The target is a host attachment protein from a Gammaproteobacteria bacterium.

Target sequence: MDNKWVLVANASEAYLYETERLGKEMHLIKTFSHPESRAKGAELVSDRPGRTKADSGYGMATRGDPDEAKALEADRFARELADVLNKGRTNNAYRYLALAAAPHFQGLLKSHLNEHTLEKVTHIISKDFTTCDLRELPKRLKENAQEFALN

Starting minibinder: QELTPEEAKKMSDDDLQKLFLKFFSLNRALLRVVENFDGSPASKAKRKAIKAKHKKTIAQLNKVAEVRYQRSQ

Here is the predicted structure of the unmutated complex.
């Protein structure tokens, strides 16, 4: 009964699957979207919530740089995804975790994962497979996986 | 037209699979459109409508996925 969660993500979209084992049939649990990571600067201005530039406390927002705005949005998305994985770990929703994303986004995800969740990561796939054909996806993930043995 | 959870629970596995693939493909197509918005005032109403359709598509995809996932348990 060792269920594995597989997160397939990039900075703007993510797909969370469950499987018995990498390379086997996967069942989509949830889809996430964060189009702001690729939006033009004008589209990054929220008309409302959150607001609180003062509330952020991070003080790193510089004015007008589109690449910095996209980096902030990518980090926000990584935090959202990591929160889901951390809560899933706390709730024992999975025993093992595989992360599939390009290296930069892997780093963002890992920076928001707590140590208990990181200990469940058994596979890293350092490639963006979000556009992969669903029928080919299990095979491609298995073929590209770096396995971390806990021996 | 939005699918209700009760309607989804009554669908066959094959029909759920077809609907899943439809929403999955539509989700990706709409994401590409949303990502390419330039923010011009002339297209504001259209951009808002497409963003709303994309959010509905994700919600529908997640409903179908949840039913299929529960059946796999």
């Amino acid at each position: 009964m060792d269920n594995k969660w597989v997160l397939v993500a990039n900075a703007s979209e993510a797909y969370l699957y469950e499987t018995e084992r990498l390379g086997k049939e996967m069942h989509l649990i949830k889809t996430f979207s964060h189009p702001e990571s690729r939006a033009k600067g004008a589209e990054l201005v929220s008309d409302r919530p959150g607001r609180t530039k003062a509330d952020s406390g991070y003080g790193m927002a510089t004015r007008g740089d589109p690449d910095e705005a996209k980096a902030l949005e990518a980090d926000r998305f990584a935090r959202e995804l990591a929160d889901v994985l951390n809560k899933g770990r706390t709730n024992n929703a999975y025993r093992y975790l595989a992360l599939a994303a390009a290296p930069h986004f892997q780093g963002l995800l890992k920076s928001h994962l707590n140590e208990h969740t990181l200990e469940k990561v058994t596979h890293i796939i350092s490639k963006d497979f979000t556009t992969c054909d669903l029928r080919e996806l299990p095979k491609r993930l298995k073929e590209n996986a770096q396995e971390f043995a806990l021996n | 037209q939005e699918l209700t959870p009760e309607e989804a629970k009554k669908m066959s596995d094959d029909d759920l699979q077809k609907l899943f693939l439809k929403f999955f493909s539509l989700n990706r197509a709409l994401l590409r459109v949303v990502e390419n918005f330039d923010g011009s005032p002339a297209s504001k109403a259209k951009r808002k409508a497409i963003k709303a359709k994309h959010k509905k598509t994700i919600a529908q995809l997640n409903k179908v996925a949840e039913v299929r996932y529960q059946r796999s348990q």

All structures and effects on binding described here were computed, and none has been tested experimentally.

## Step 1: R47K and N62F

On binder helix 3, R47 formed a salt bridge with target E43, while N62 lay against target K30 and hydrogen-bonded to the T31 backbone. Together, R47K and N62F gave a large predicted loss, and the binder could no longer be placed reliably. Lysine keeps the charge, so the likelier cause was phenylalanine, whose side chain cannot make that hydrogen bond.

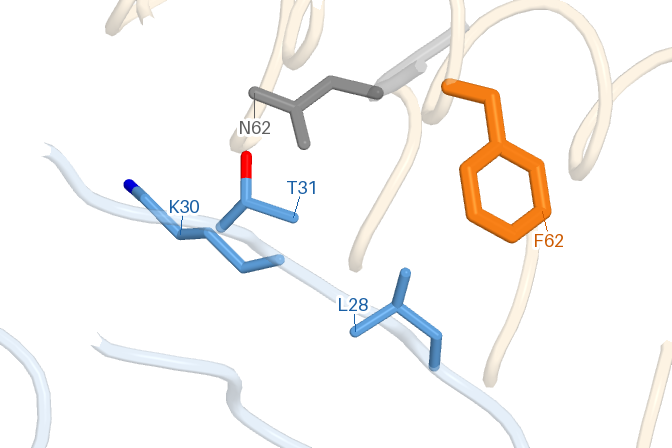
N62F beside target L28, K30 and T31, with the old side chain gray, the new one orange and target residues blue. Here and below, any dashes link polar atoms that lie close in one sampled model; the discussion ignores those that don't recur across predictions.

## Step 2: H54Q and Q70K

Also on helix 3, H54 grazed target S33 and Q70 had no regular partner. H54Q with Q70K was predicted to weaken binding. Q54 gained a hydrogen bond to S33, but those from binder N27 to target Y15 and binder E35 to target S12 disappeared, perhaps an unfavorable trade.

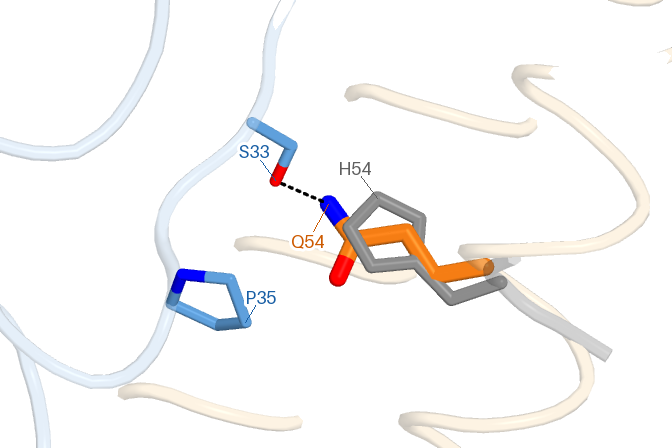
H54Q near target S33 and P35.

## Step 3: E35G and Q73E

E35G removed a helix 2 side chain that hydrogen-bonded to target S12 and paired with target R38; Q73E altered the free C-terminal residue. The result was a predicted loss, with an uncertain binding position. Glycine probably cost both those contacts and some helix stability, though the edits were not separated.

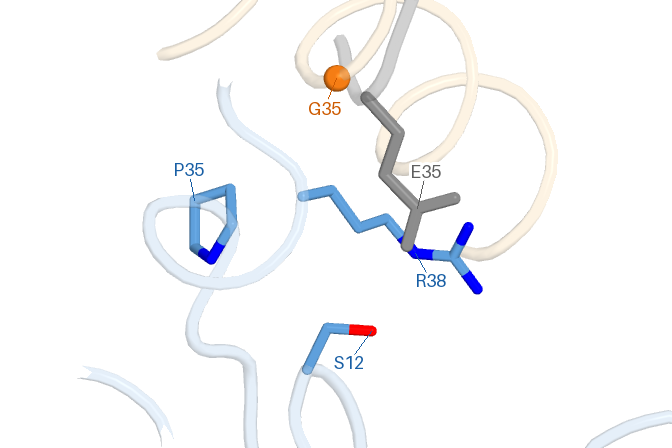
E35G with target S12, P35 and R38.

## Step 4: D38Y

D38Y enlarged a binder loop residue that only brushed target K40. Predicted binding weakened, even though the tyrosine settled against target A39 and E43. The added contacts do not explain the loss.

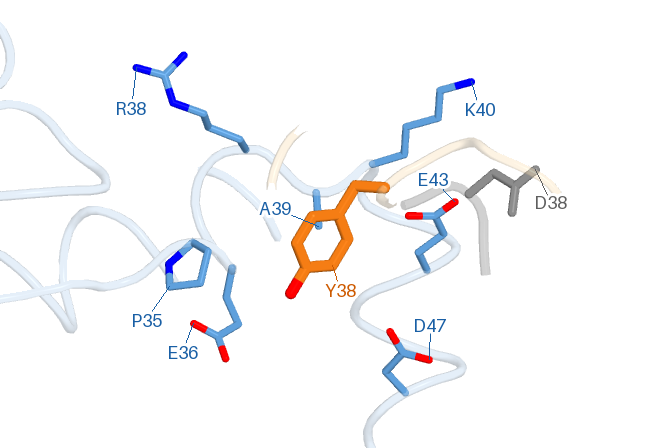
D38Y among target residues including A39, K40 and E43.

## Step 5: F20L and E35M

On helix 2, F20L shrank a side chain resting on target L28 and L134, and E35M removed the acid that engaged target S12 and R38. The pair brought a predicted gain and became the parent sequence, replacing the starting design. L20 hardly reached target L28, while M35 lay on target P35. Nonpolar contact with the proline ring may have outweighed the lost polar bonds, but either edit could have been responsible.

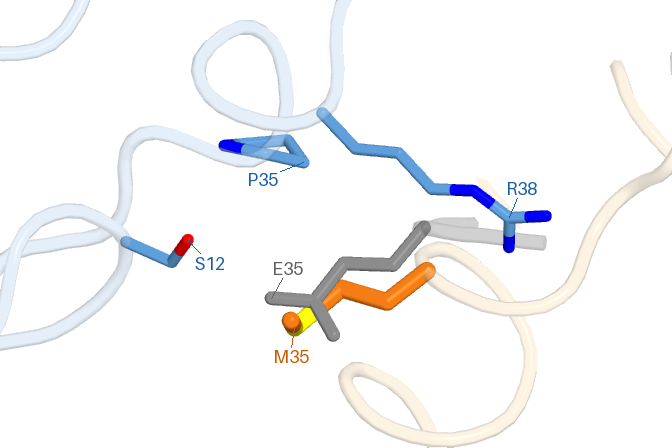
E35M beside target S12, P35 and R38.

## Step 6: L31R and N62Q

L31R put a charge where helix 2 met target E13 and P35, and N62Q lengthened the amide contacting target K30 and T31. A large predicted loss followed, leaving no dependable model of the complex. Arginine may have fitted the leucine's space poorly, or glutamine may have overreached its backbone partner.

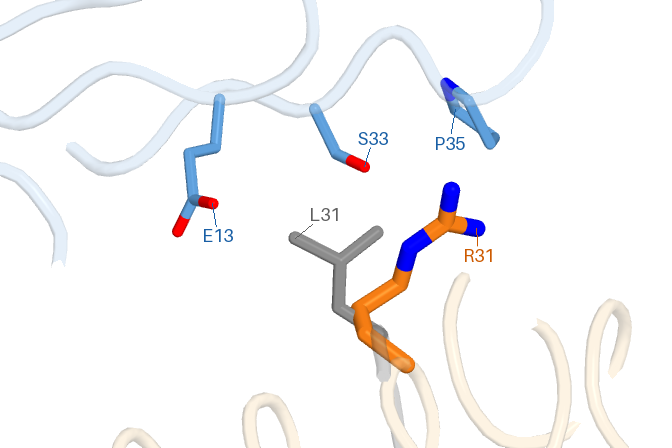
L31R laid onto the parent's pose, with target E13, S33 and P35.

## Step 7: R28V and M35Q

On helix 2, R28 touched target T131 and hydrogen-bonded to the backbone of T130 and C132, while M35 covered target P35. R28V with M35Q left predicted binding about level, and the parent sequence stayed. V28 still met T131, and Q35 skimmed target R38. The binder shifted, pulling its V34 off target P35 and its N62 off target K30, but bringing its L21 onto target L134, which possibly compensated.

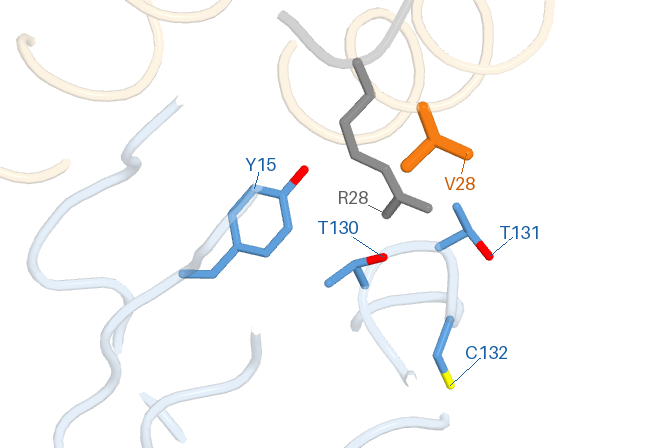
R28V near target Y15, T130, T131 and C132.

## Step 8: L31Q and F37K

L31Q put a polar side chain over target E13 and P35, and F37K changed a loop residue with no lasting target contact. Binding was predicted to weaken sharply. Q31 hydrogen-bonded to E13, but neither it nor binder V34 held P35, suggesting that nonpolar cover of the proline mattered more than the new bond.

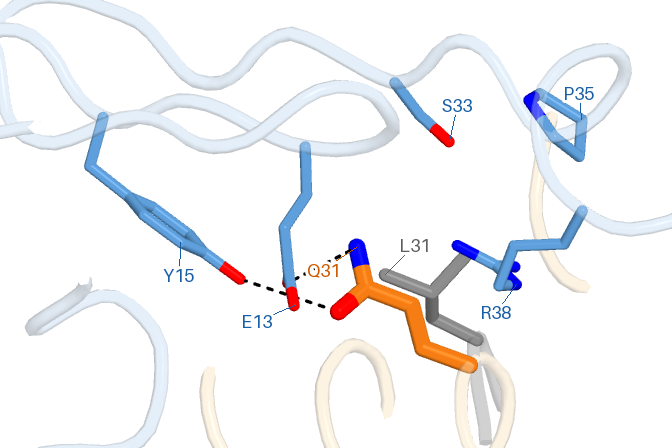
L31Q among target E13, Y15, S33, P35 and R38.

## Step 9: R28N and Y69I

R28N shortened the arginine reaching the target's T130–C132 loop, and Y69I replaced a helix 3 ring lying on target E18 and I29. The predicted loss was large, and the binder's placement became unreliable. Since valine had been tolerated at position 28 in step 7, suspicion fell on the missing tyrosine or on asparagine's poor helix propensity.

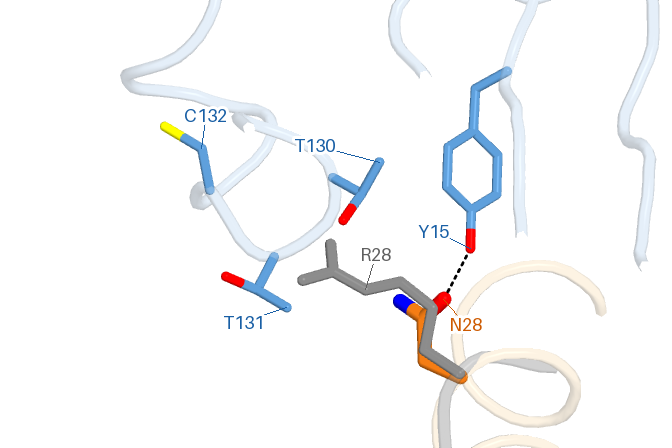
R28N with target Y15, T130, T131 and C132.

## Step 10: I58M

I58, on helix 3, made only glancing contact with target T31 and S33. I58M was predicted to strengthen binding and was carried into the parent sequence. Methionine stretched along target T31, F32 and S33, probably because its longer, unbranched chain could reach the strand. Binder L31 also gained contact with target S33, binder R32 a salt bridge to target E13, and binder N62 a further hydrogen bond to target T31.

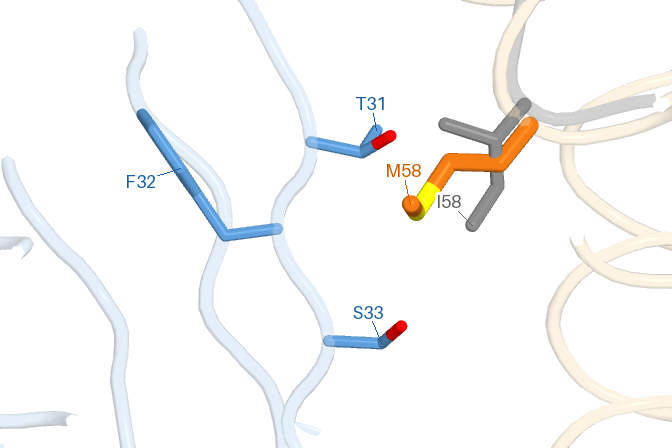
I58M alongside target T31, F32 and S33.

## Step 11: F37L and Q70K

Binder loop residue F37 now sat at the fringe of target K40 and E43, while binder Q70 remained unengaged. F37L with Q70K made little predicted difference and was not kept. Neither new side chain held on to the target, so there was probably little at stake.

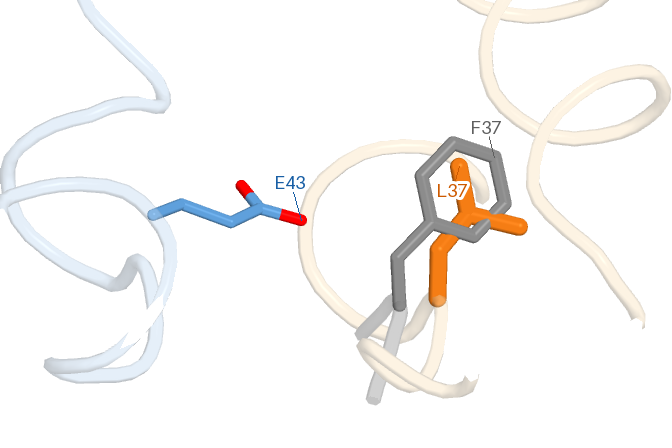
F37L near target E43.

## Step 12: D38Y

D38Y recurred in the updated parent sequence, where the aspartate still brushed target K40. It again produced a predicted loss. The ring spread over target P35, R38, A39 and E43, and binder H54 bonded to target S33, but binder K51 lost its salt bridge to E43. That may have contributed, although no such break accompanied the loss in step 4.

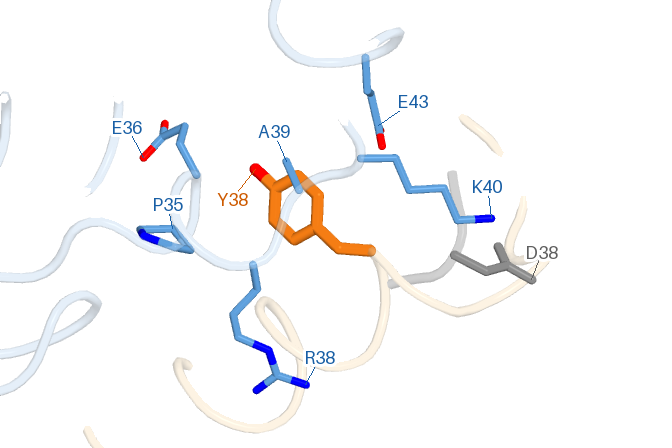
D38Y with target residues including P35, R38, A39 and E43.

## Step 13: G39Q

G39Q added a side chain to a loop glycine just within reach of target E43. Predicted binding was essentially unchanged, so the parent sequence stood. Q39 leaned on E43 while binder R47 and K51 lost their salt bridges to it, apparently an even exchange.

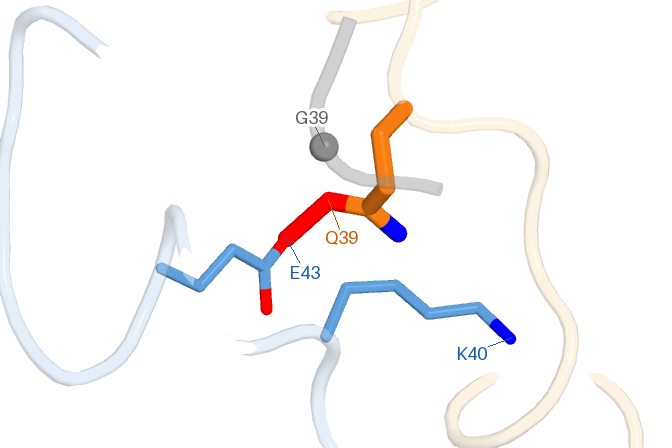
G39Q beside target K40 and E43.

## Step 14: N62S

N62S shortened the residue that touched target K30 and hydrogen-bonded to both the backbone and side chain of T31. This edit alone caused a large predicted loss, with no well-defined binding mode. Serine was presumably too short to replace the amide.

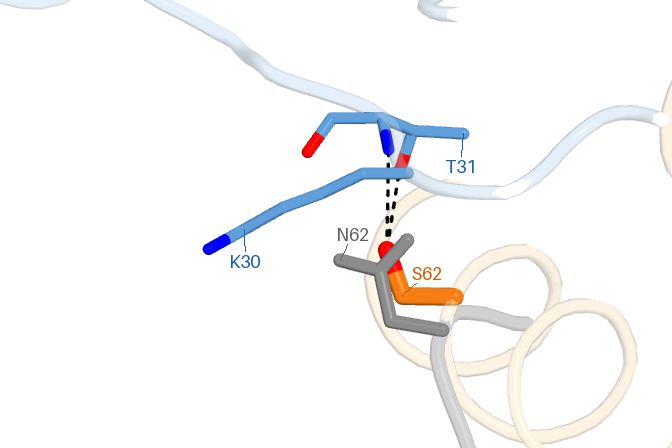
N62S with target K30 and T31.

## Step 15: R32P

R32P replaced the helix 2 arginine paired with target E13. Predicted binding fell steeply, and the complex could not be modeled with confidence. Besides removing the charge, proline lacks a backbone NH and probably distorted the helix.

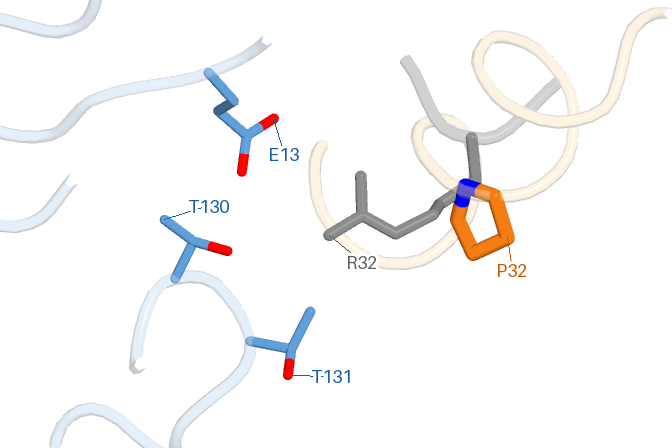
R32P near target E13, T130 and T131.

## Step 16: F37Y and A65V

F37Y added a hydroxyl near target K40 and E43, and A65V enlarged a helix 3 residue seated on target L28. Together they were predicted to weaken binding greatly. Y37 met target E43 and V65 reached target L28 and I29, but binder M35 left target P35 and binder N62 left target K30. Valine may have wedged a close-fitting surface apart, though tyrosine could share the blame.

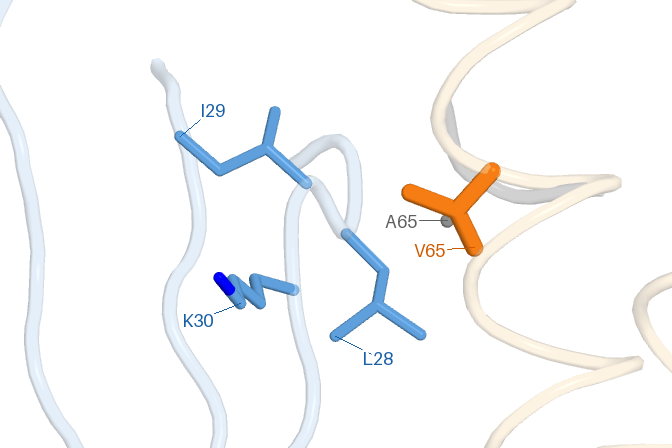
A65V beside target L28, I29 and K30.

## Step 17: F24V and V34I

On helix 2, F24 spanned target Y15, L28 and L134, and V34 touched target P35. F24V with V34I gave a large predicted loss. I34 kept the proline contact, but V24 scarcely reached L28, which binder L61 also lost. Short, branched valine plausibly left this patch unfilled.

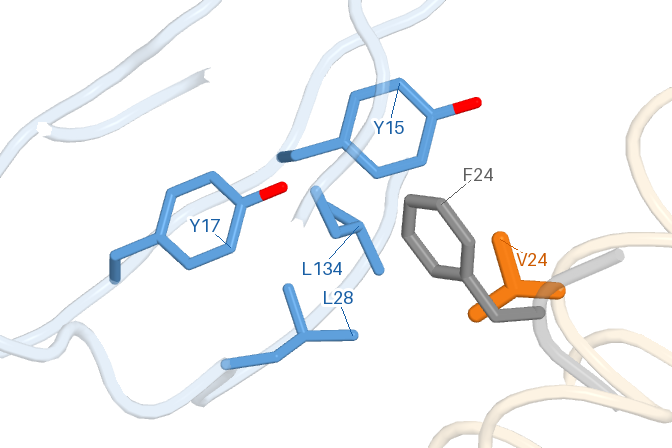
F24V among target Y15, Y17, L28 and L134.

## Step 18: N62D

N62D turned the amide facing target K30 and T31 into a similarly shaped acid. The predicted loss was large. Yet D62 kept the hydrogen bonds and added a salt bridge to K30, while binder F24 slipped off target L28. The local contacts do not account for this outcome; the cost of partly burying a charge might.

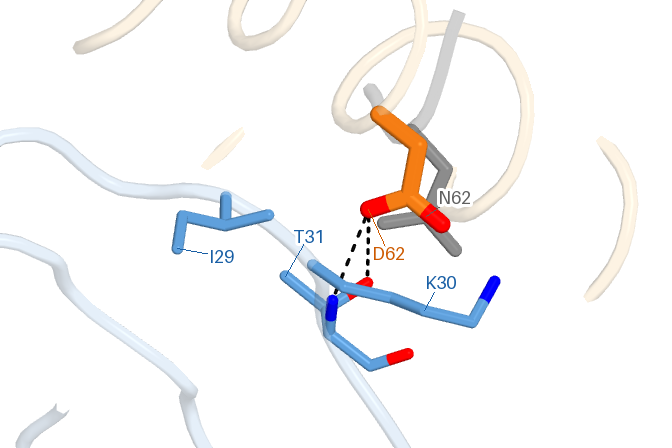
N62D alongside target I29, K30 and T31.

## Step 19: F24R and M58Q

F24R replaced the ring over target Y15, L28 and L134, and M58Q the methionine along target T31–S33. Predicted binding held roughly steady, and neither edit was kept. R24 lightly touched target Y17, C132 and L134, and binder L61 lost target L28. Q58 rested on target F32 and, like binder H54, hydrogen-bonded to S33. Those bonds may have offset the thinner packing.

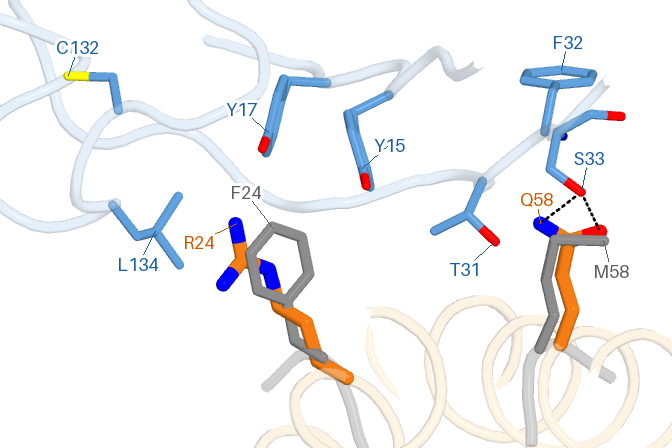
F24R and M58Q with target residues including Y17, F32, S33 and L134.

## What the predictions favor

The best design came from step 10. It carried F20L, E35M and I58M, for a large predicted gain over the start.

Final sequence: QELTPEEAKKMSDDDLQKLLLKFFSLNRALLRVVMNFDGSPASKAKRKAIKAKHKKTMAQLNKVAEVRYQRSQ

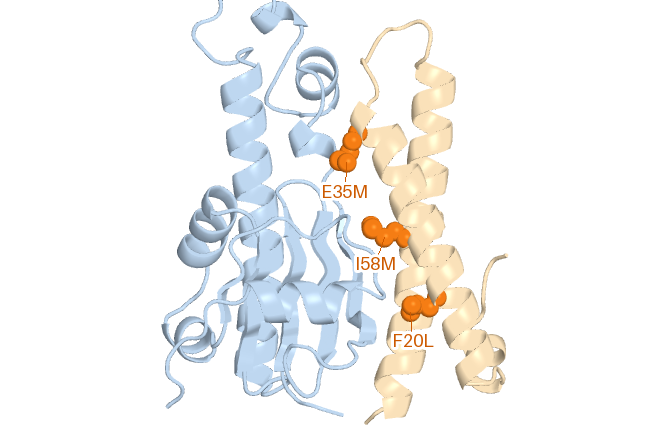
The final complex, with the target pale blue, the binder pale orange and side chains that differ from the start as orange spheres.

Along the target's L28–S33 stretch, the predictions favored asparagine at binder position 62, where even serine or aspartate was costly, and a long, unbranched residue such as methionine at 58. Binder L61, a small A65 and an aromatic Y69 completed that face.

On helix 2, they favored nonpolar L31, V34 and M35 around target P35, and a large side chain at 24 near target L134, though this evidence came from paired edits. Binder R32 paired with target E13. The bonds from binder R28 to the target backbone, and from binder R47 and K51 to target E43, appeared exchangeable for other contacts.

The predictions argued against proline at binder position 32 and tyrosine at 38 and, less directly, against glycine at 35, polar residues at 31 and extra bulk at 65. New contacts tended to bring no predicted gain when they displaced established ones elsewhere.